# Reading a minibinder's interface with a prolyl isomerase

The target is a peptidyl-prolyl cis-trans isomerase, from a family of enzymes that speed rotation about the peptide bond preceding proline.

Target sequence: MPRVLLKTTKGDLVVELYENEAPQTVGNFVHLVETGFYNGLSFHRVLPGFMAQAGCPRGDGGGGPGYDIYCECYASQHRNHFRGTLSMAHAGRDTGGSQFFLTFRRTPHLDGRHTVFGRVVEGLDVLARLQRIDPSAPGRKPEPDRITEAKVLRKRDHEYRPVKVQ

The site combines arginine-rich loops, a phenylalanine, and neighboring strands and helices. Facing it is a helical minibinder of 69 residues.

Starting binder: GEDEEELEEMLEKLSKAELRQEVKDLKRHFGLDGRVGVPRFLELAKEPVENKSIEELKEMIRIAEEEDQ

Predicted starting complex, target first:
């Protein structure tokens, strides 16, 4: 399975990607990593006891890569959300783009609704230390943690590309 | 917290068969090749889920989901 290093302002995370269960989501994610899309992007929404969300080029939850991808969470082989799961953020069916989240705990209400496409294999402690930020809360927000660099550690010898919703 | 309540609500609703499946999914999630280790969970997972009581299965799931930071 592919592995991606996410270097962050709190340390390094390594995720392993489920390309058999979510090939299009993994293809898109690896593509965005290889093009440097995630470099410098913030963990703009990090909610205690829930998840850390990143991958928005605007840093406000409204941005993406300029296209949508299909959800891959409806097949019987989809994976569920456990502590340290990597999953695709969206605003409804087939609206994922670049935003993803890493869960702090089991979230059964997300199973079958968000594409699980990987898991943290190193750095759960780093994930736990990410600066909490609730964008919907009133007042000034602290400085977010960021992905300083994302890079592929290993992948298979095939093309990794998005399959865009038309 | 509300996060602990959601897990406990799930555990109380699941049948024994569903709890066994949850434990099998957790074994797959942590994997043999991962460094994401919950040593207590992995030790308990050496015995088949078929030999576990409902309360043992629930406790394994709680251990796997503990925050250790």
């Amino acid at each position: 399975m592919p592995r991606v290093l996410l270097k962050t302002t709190k340390g390094d995370l390594v995720v392993e990607l489920y390309e058999n269960e979510a090939p299009q989501t993994v293809g898109n994610f690896v593509h965005l990593v290889e093009t440097g899309f995630y470099n410098g992007l913030s963990f703009h929404r990090v909610l205690p006891g829930f998840m850390a969300q990143a991958g928005c080029p605007r840093g406000d939850g409204g941005g993406g890569p300029g296209y949508d991808i299909y959800c891959e969470c409806y097949a019987s082989q989809h994976r569920n959300h456990f502590r340290g799961t990597l999953s695709m953020a969206h605003a409804g069916r087939d609206t994922g783009g670049s935003q993803f989240f890493l869960t702090f705990r089991r979230t059964p209400h997300l199973d079958g609704r968000h594409t699980v496409f990987g898991r943290v294999v190193e750095g759960l402690d780093v994930l736990a230390r990410l600066q909490r930020i609730d964008p919907s809360a009133p007042g000034r927000k602290p400085e977010p943690d960021r992905i300083t660099e994302a890079k592929v550690l290993r992948k298979r010898d095939h093309e990794y590309r998005p399959v865009k919703v038309q | 917290g509300e996060d602990e309540e959601e897990l406990e609500e799930m555990l109380e609703k699941l049948s024994k068969a569903e709890l066994r499946q949850e434990v099998k999914d957790l074994k797959r999630h942590f994997g043999l090749d991962g460094r994401v280790g919950v040593p207590r969970f992995l030790e308990l997972a050496k015995e088949p889920v078929e030999n576990k009581s409902i309360e043992e299965l629930k406790e394994m799931i709680r251990i796997a989901e503990e925050e250790d930071q």

The structures here are models, so read every effect on binding as computed rather than measured. Each variant makes one swap in the current lead, the best design so far.

## 1. p.Glu66Ser

The binder's Glu66, in its tail, only grazes target Arg83. Would p.Glu66Ser give us a better binder?

Yes, a better one is predicted, and it becomes the current lead. Ser66 hydrogen-bonds to Arg83 through its backbone, so the smaller side chain may help by letting the tail settle. Elsewhere, binder Arg28 gains a salt bridge to target Glu21.

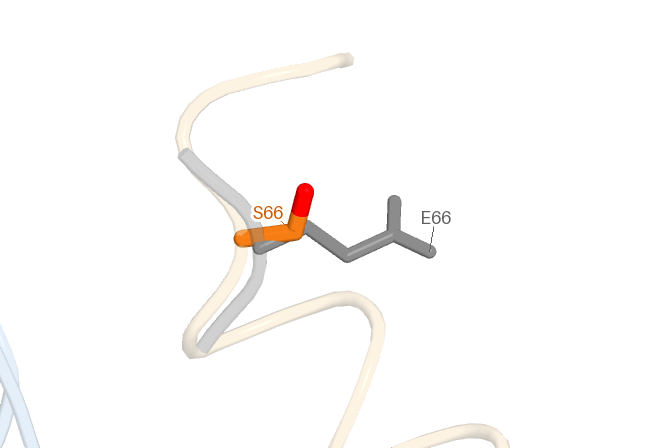
The p.Glu66Ser swap, old side chain gray and new orange, with no target residue (blue in other close-ups) near enough to draw. The close-ups each come from a single predicted structure, whose polar contacts are dashed; the text follows the consensus of the predictions, so the two can differ.

## 2. p.Gly31Trp

Gly31, in a binder loop, brushes target Arg119. Does p.Gly31Trp help or harm binding?

It harms predicted binding badly. The tryptophan finds no stable partner, the binder shifts, and its first helix loses contacts. Glycine allows backbone shapes that other residues resist, and this loop may need one.

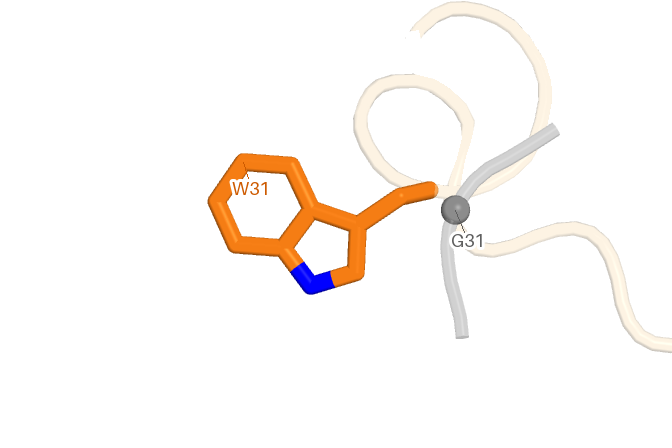
The p.Gly31Trp swap, with the old binder laid onto the new pose and no target residue near enough to draw.

## 3. p.Glu6Ser

On the binder's first helix, Glu6 forms a salt bridge with target Arg105, rests against Pro108 and hydrogen-bonds to His109. What should we expect of p.Glu6Ser?

Expect diminished binding. Ser6 holds no lasting contact, and binder Asp3 and Leu7 lose packing too. Serine probably lacks the reach and charge to secure this helix.

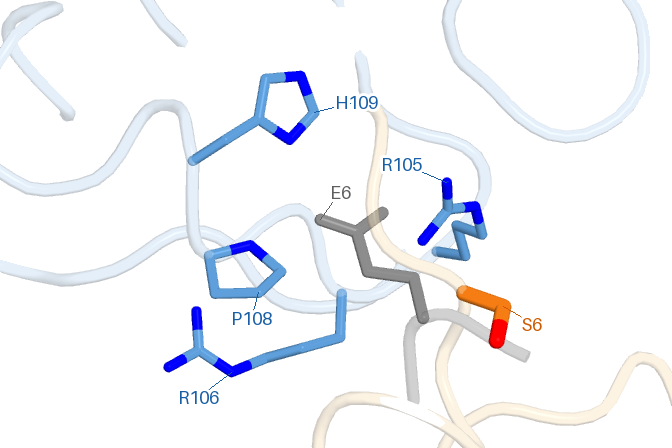
The p.Glu6Ser swap beside target Arg105, Arg106, Pro108 and His109.

## 4. p.Met10Glu

One turn along, binder Met10 lies against target Arg106 and Pro108. Would binding suffer with p.Met10Glu?

Yes, severely, the prediction says. Glu10 scarcely reaches Pro108, and binder Asp3 and Glu6 lose packing. An acid near arginine sounds attractive, but this spot seems to reward methionine's flexible, nonpolar fit.

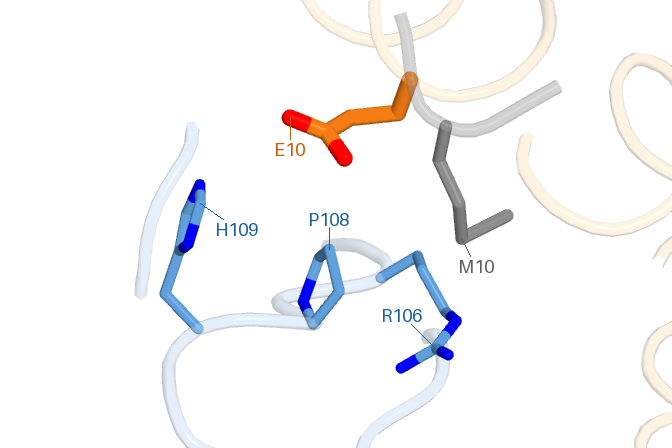
The p.Met10Glu swap with target Arg106, Pro108 and His109.

## 5. p.Asp25Tyr

Asp25, on the binder's second helix, leans on target Phe82. Would ordering p.Asp25Tyr get us a better binder?

No, the predicted binder is far worse. Tyr25 still meets Phe82, but binder Glu22 no longer does. Perhaps the added ring disturbs how the helix sits around that phenylalanine.

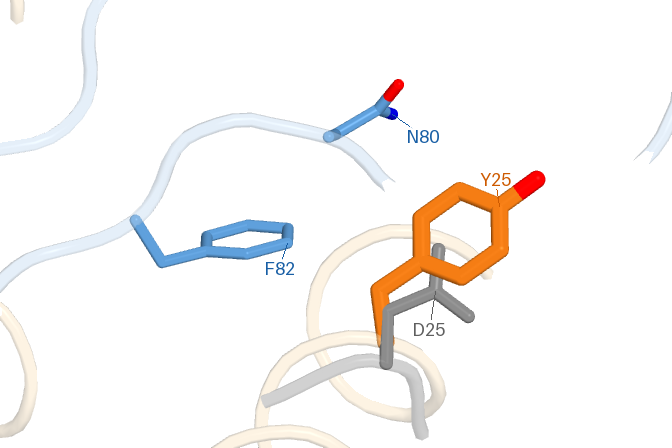
The p.Asp25Tyr swap near target Asn80 and Phe82.

## 6. p.Val36Leu

From a binder loop, Val36 touches target Val121 and Leu124. Is p.Val36Leu a help or a harm?

Neither, really: predicted binding is about the same, and the current lead keeps valine. Leucine retains both contacts and adds target Val120. This hydrophobic patch apparently accepts either side chain, and extra contact need not bring extra benefit.

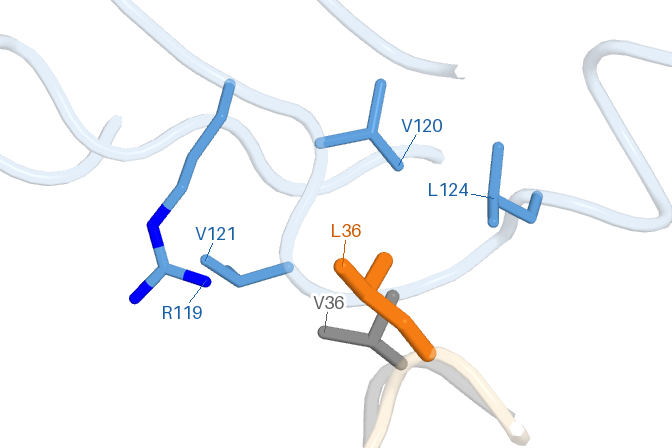
The p.Val36Leu swap among target Arg119, Val120, Val121 and Leu124.

## 7. p.Glu65Phe

Glu65, on the binder's fourth helix, nestles against target Arg83 and Arg106 and hydrogen-bonds to their backbones. What is the expected effect of p.Glu65Phe?

Binding is expected to fall sharply. The binder can no longer be placed reliably, so its new contacts are unknown. A plausible cause is that phenylalanine offers neither hydrogen bonding nor negative charge among these arginines.

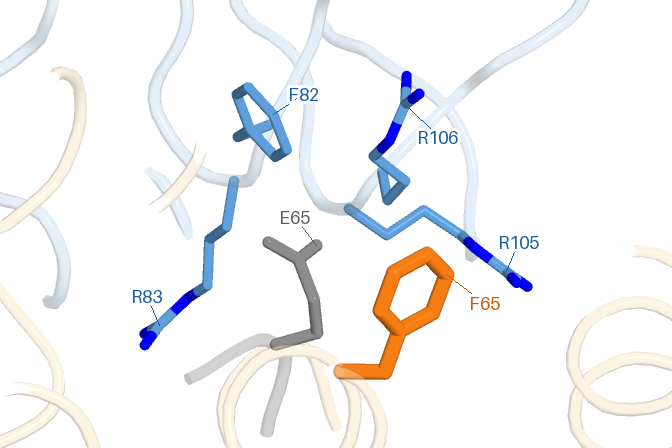
The p.Glu65Phe swap with target Phe82, Arg83, Arg105 and Arg106.

## 8. p.Gln69Asp

The binder's terminal Gln69 makes only glancing contact with target Arg83. If we made p.Gln69Asp, would binding suffer?

Yes, modelled binding suffers. Asp69 just skims target Phe104, and binder Phe30 loses its backbone hydrogen bond to target Arg119. The contacts do not explain how the tail causes that loss.

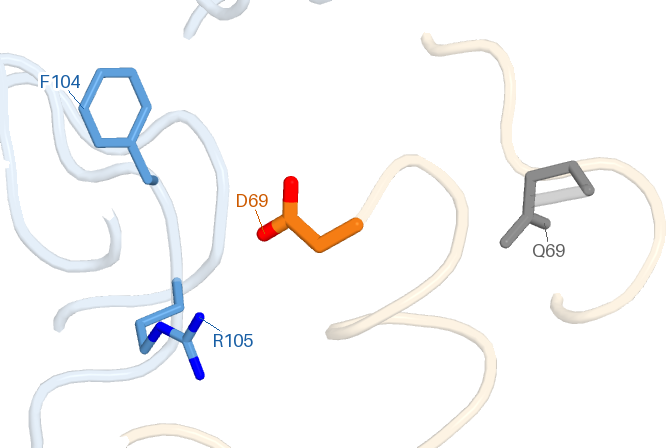
The p.Gln69Asp swap near target Phe104 and Arg105, with the old binder laid onto the new pose.

## 9. p.Gly31Ala

Return to binder Gly31, at the edge of target Arg119. Does p.Gly31Ala make a better binder?

No, a much worse one is predicted, with no dependable placement on the target. Since even a methyl group is costly, the loop probably relies on glycine's backbone freedom or lacks room for a side chain.

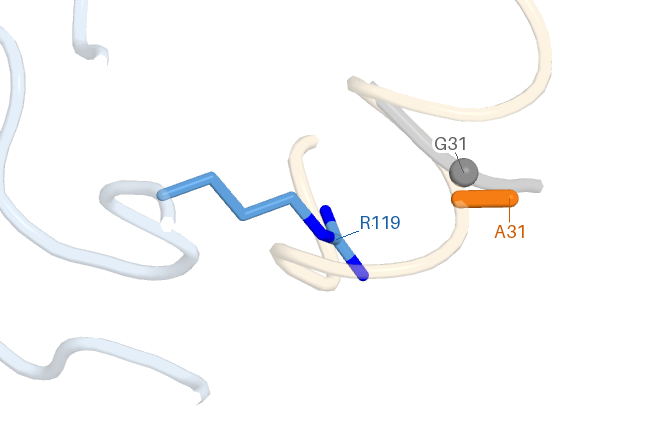
The p.Gly31Ala swap by target Arg119, with the variant laid onto the earlier design's pose.

## 10. p.Glu6Lys

Binder Glu6, remember, engages target Arg105, Pro108 and His109. Plainly, does p.Glu6Lys help or harm?

It does great harm in the prediction. Lys6 hardly meets Arg105, the binder moves, and its Val36 leaves target Val121. Replacing attraction with repulsion likely explains why lysine costs more than serine.

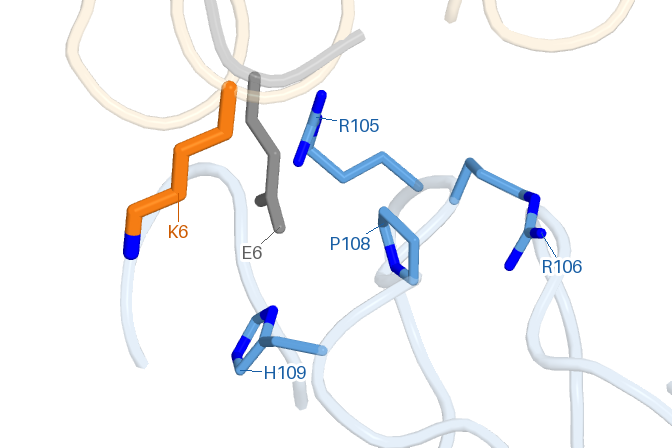
The p.Glu6Lys swap facing target Arg105, Arg106, Pro108 and His109.

## 11. p.Leu26Trp

Leu26, on the binder's second helix, presses against target Phe82. In short, what should p.Leu26Trp do to binding?

It is expected to diminish binding greatly. No trustworthy arrangement of the complex emerges, so we can only infer that tryptophan is too bulky for leucine's place.

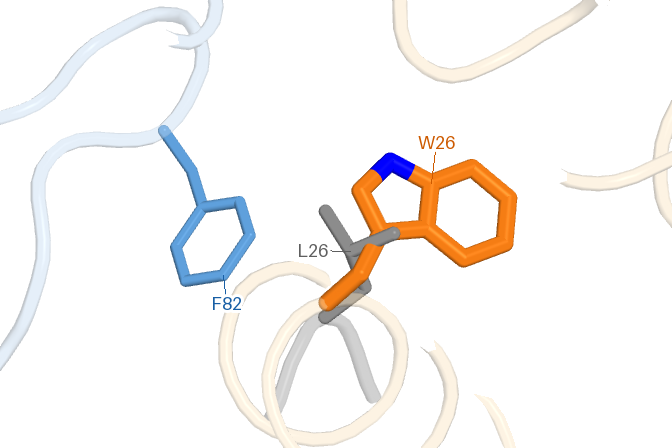
The p.Leu26Trp swap next to target Phe82.

## 12. p.Leu26Ala

Stay with binder Leu26 and its partner, target Phe82. Would p.Leu26Ala cost us any binding?

Yes, the predicted loss is large. Ala26 still touches Phe82, but the binder repositions: its Phe30 moves against target Phe82 and Arg83, while its Glu6 and Met10 lose contacts. Leucine may act as a spacer that keeps both helices aligned.

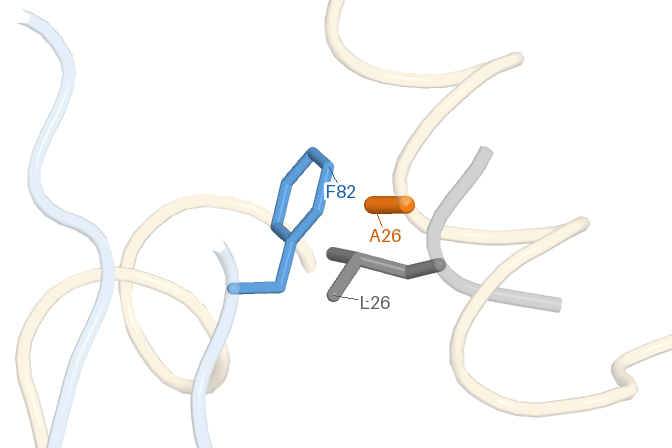
The p.Leu26Ala swap with target Phe82.

## 13. p.Met10Tyr

Binder Met10 spans target Arg106 and Pro108. Would p.Met10Tyr improve on the current lead?

No, it is computed to bind far worse. Tyr10 keeps both contacts and even hydrogen-bonds to Arg106. However, binder Glu6 loses target Pro108 and His109, and binder Glu22 loses target Phe82. The rigid ring seems to fit at its neighbors' expense.

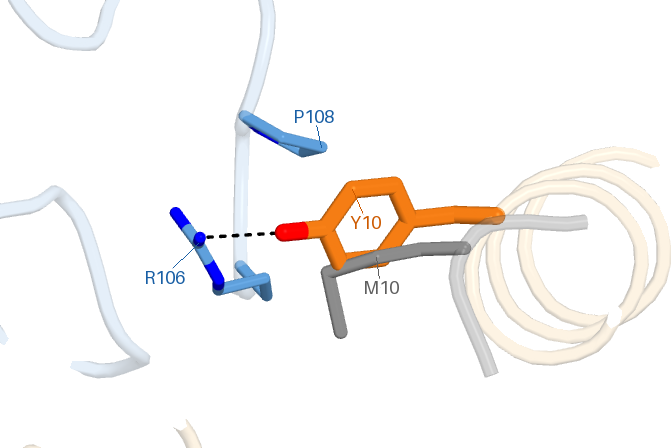
The p.Met10Tyr swap beside target Arg106 and Pro108.

## 14. p.Glu65Lys

Binder Glu65 holds the backbone at target Arg83 and Arg106. Will p.Glu65Lys help binding or harm it?

It harms modelled binding severely and leaves the binder's position uncertain. Lysine's charged amine cannot accept hydrogen bonds as glutamate does, and the nearby arginines probably repel it.

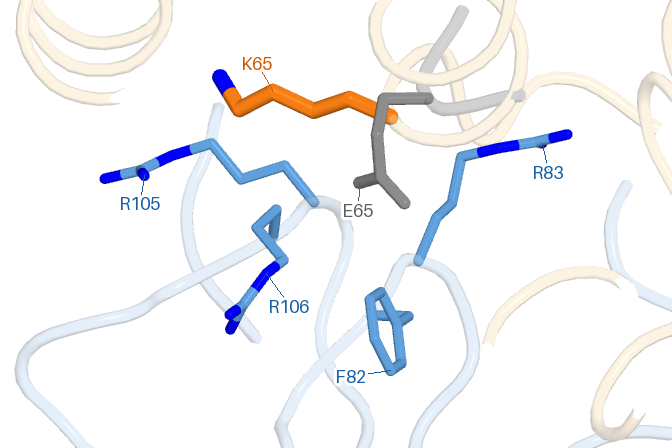
The p.Glu65Lys swap with target Phe82, Arg83, Arg105 and Arg106, the variant laid onto the earlier design's pose.

## 15. p.Glu6Asp

Binder Glu6 reaches target Arg105, Pro108 and His109. What effect do you expect from p.Glu6Asp, which keeps the charge on a shorter side chain?

Weaker binding is predicted. Asp6 retains only a faint contact with His109. Charge alone appears insufficient here without glutamate's length to deliver it.

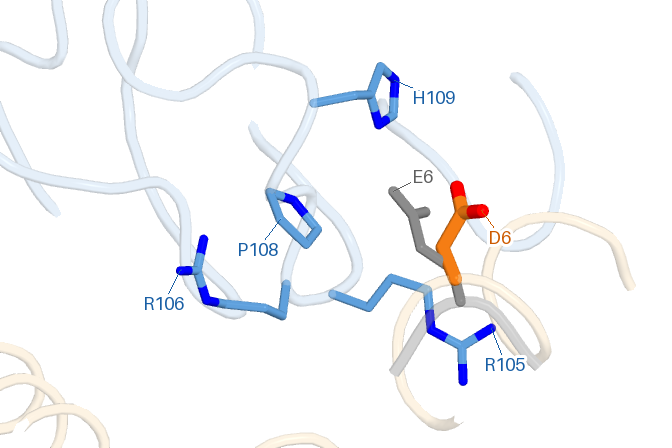
The p.Glu6Asp swap near target Arg105, Arg106, Pro108 and His109.

## 16. p.Glu65Asp

Now apply that shortening to binder Glu65, which sits against target Arg83 and Arg106. Would binding suffer with p.Glu65Asp?

No, predicted binding actually improves, and this variant, still carrying Ser66, becomes the current lead. Asp65 keeps the hydrogen bond to Arg106's backbone and gains a salt bridge with target Arg105, while binder Glu6 engages target His109 more fully. These gains apparently outweigh the hydrogen bonds to Arg83 that binder positions 64, 65 and 66 give up.

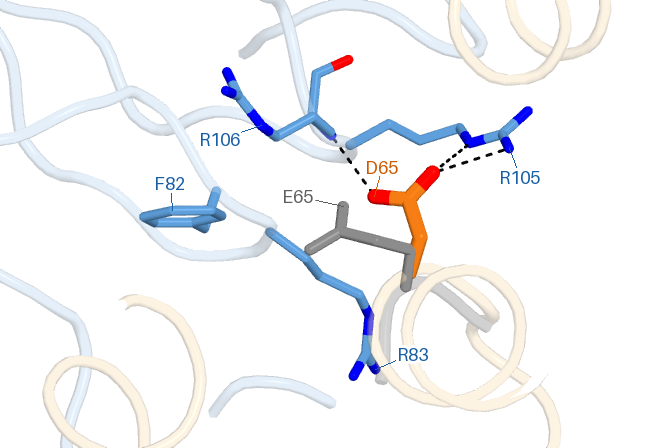
The p.Glu65Asp swap among target Phe82, Arg83, Arg105 and Arg106.

## 17. p.Arg28Lys

Arg28, on the binder's second helix, lies against target Arg79 despite their like charges. Would p.Arg28Lys give us a better binder?

No, a far worse one is predicted. Lys28 keeps that contact, but binder Arg35 loses its salt bridge to target Glu122, and binder Val36 parts from target Val121. Loosening of that loop may be the cost, though the local contacts do not show why it happens.

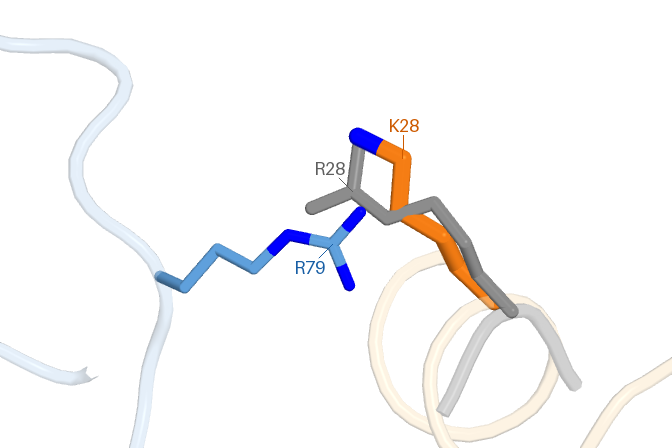
The p.Arg28Lys swap opposite target Arg79.

## 18. p.Leu26Phe

Binder Leu26 still rests on target Phe82. Does p.Leu26Phe help or harm?

It harms computed binding greatly. Phe26 touches both Phe82 and target Arg106, yet binder Glu22 loses its contact with Phe82. Taken with tryptophan and alanine, this suggests that leucine's size and shape matter beyond its hydrophobicity.

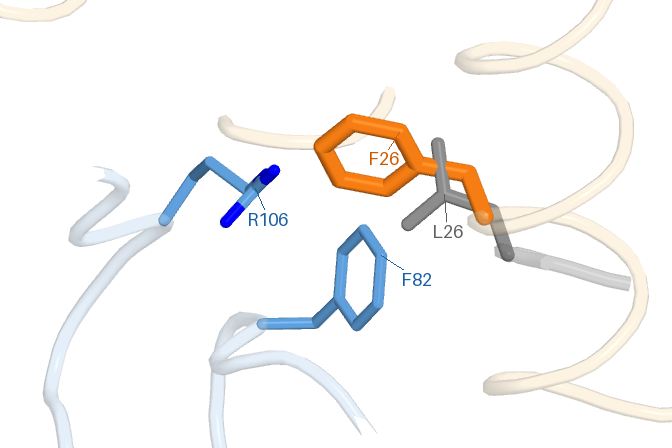
The p.Leu26Phe swap with target Phe82 and Arg106.

## What this target asks of a binder

The best design overall is p.Glu65Asp/p.Glu66Ser, predicted to bind far better than the start, with a confidently modelled interface.

Final binder: GEDEEELEEMLEKLSKAELRQEVKDLKRHFGLDGRVGVPRFLELAKEPVENKSIEELKEMIRIADSEDQ

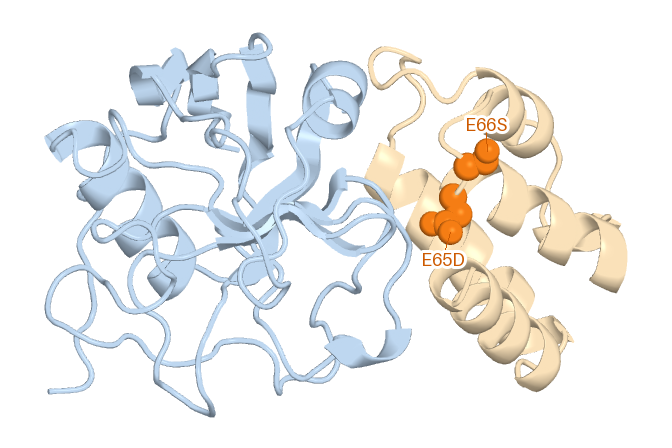
The whole final complex, target pale blue and binder pale orange, with side chains that differ from the start as orange spheres.

Around target Arg105 through His109, the predictions favor acids of matched length: glutamate at binder position 6 and aspartate at 65. Flexible, nonpolar Met10 of the binder covers target Arg106 and Pro108. Serine is favored at binder position 66, although its backbone hydrogen bond is gone in the final design.

Around target Phe82, they favor a close fit from binder Leu26 and Asp25, with binder Arg28 beside target Arg79. In the following binder loop, they favor glycine at 31 and accept valine or leucine at 36. Binder Asp3, Leu7, Glu22, His29, Phe30 and Arg35 also make contacts, but no swap tests them.

The predictions argue against lysine or the loss of an acid at binder positions 6 and 65, aromatic rings at 10, 25 and 26, an acid at 10, shrinking 26, and replacing Gly31. Even a conservative swap calls for care when it shortens Glu6 or turns Arg28 into lysine.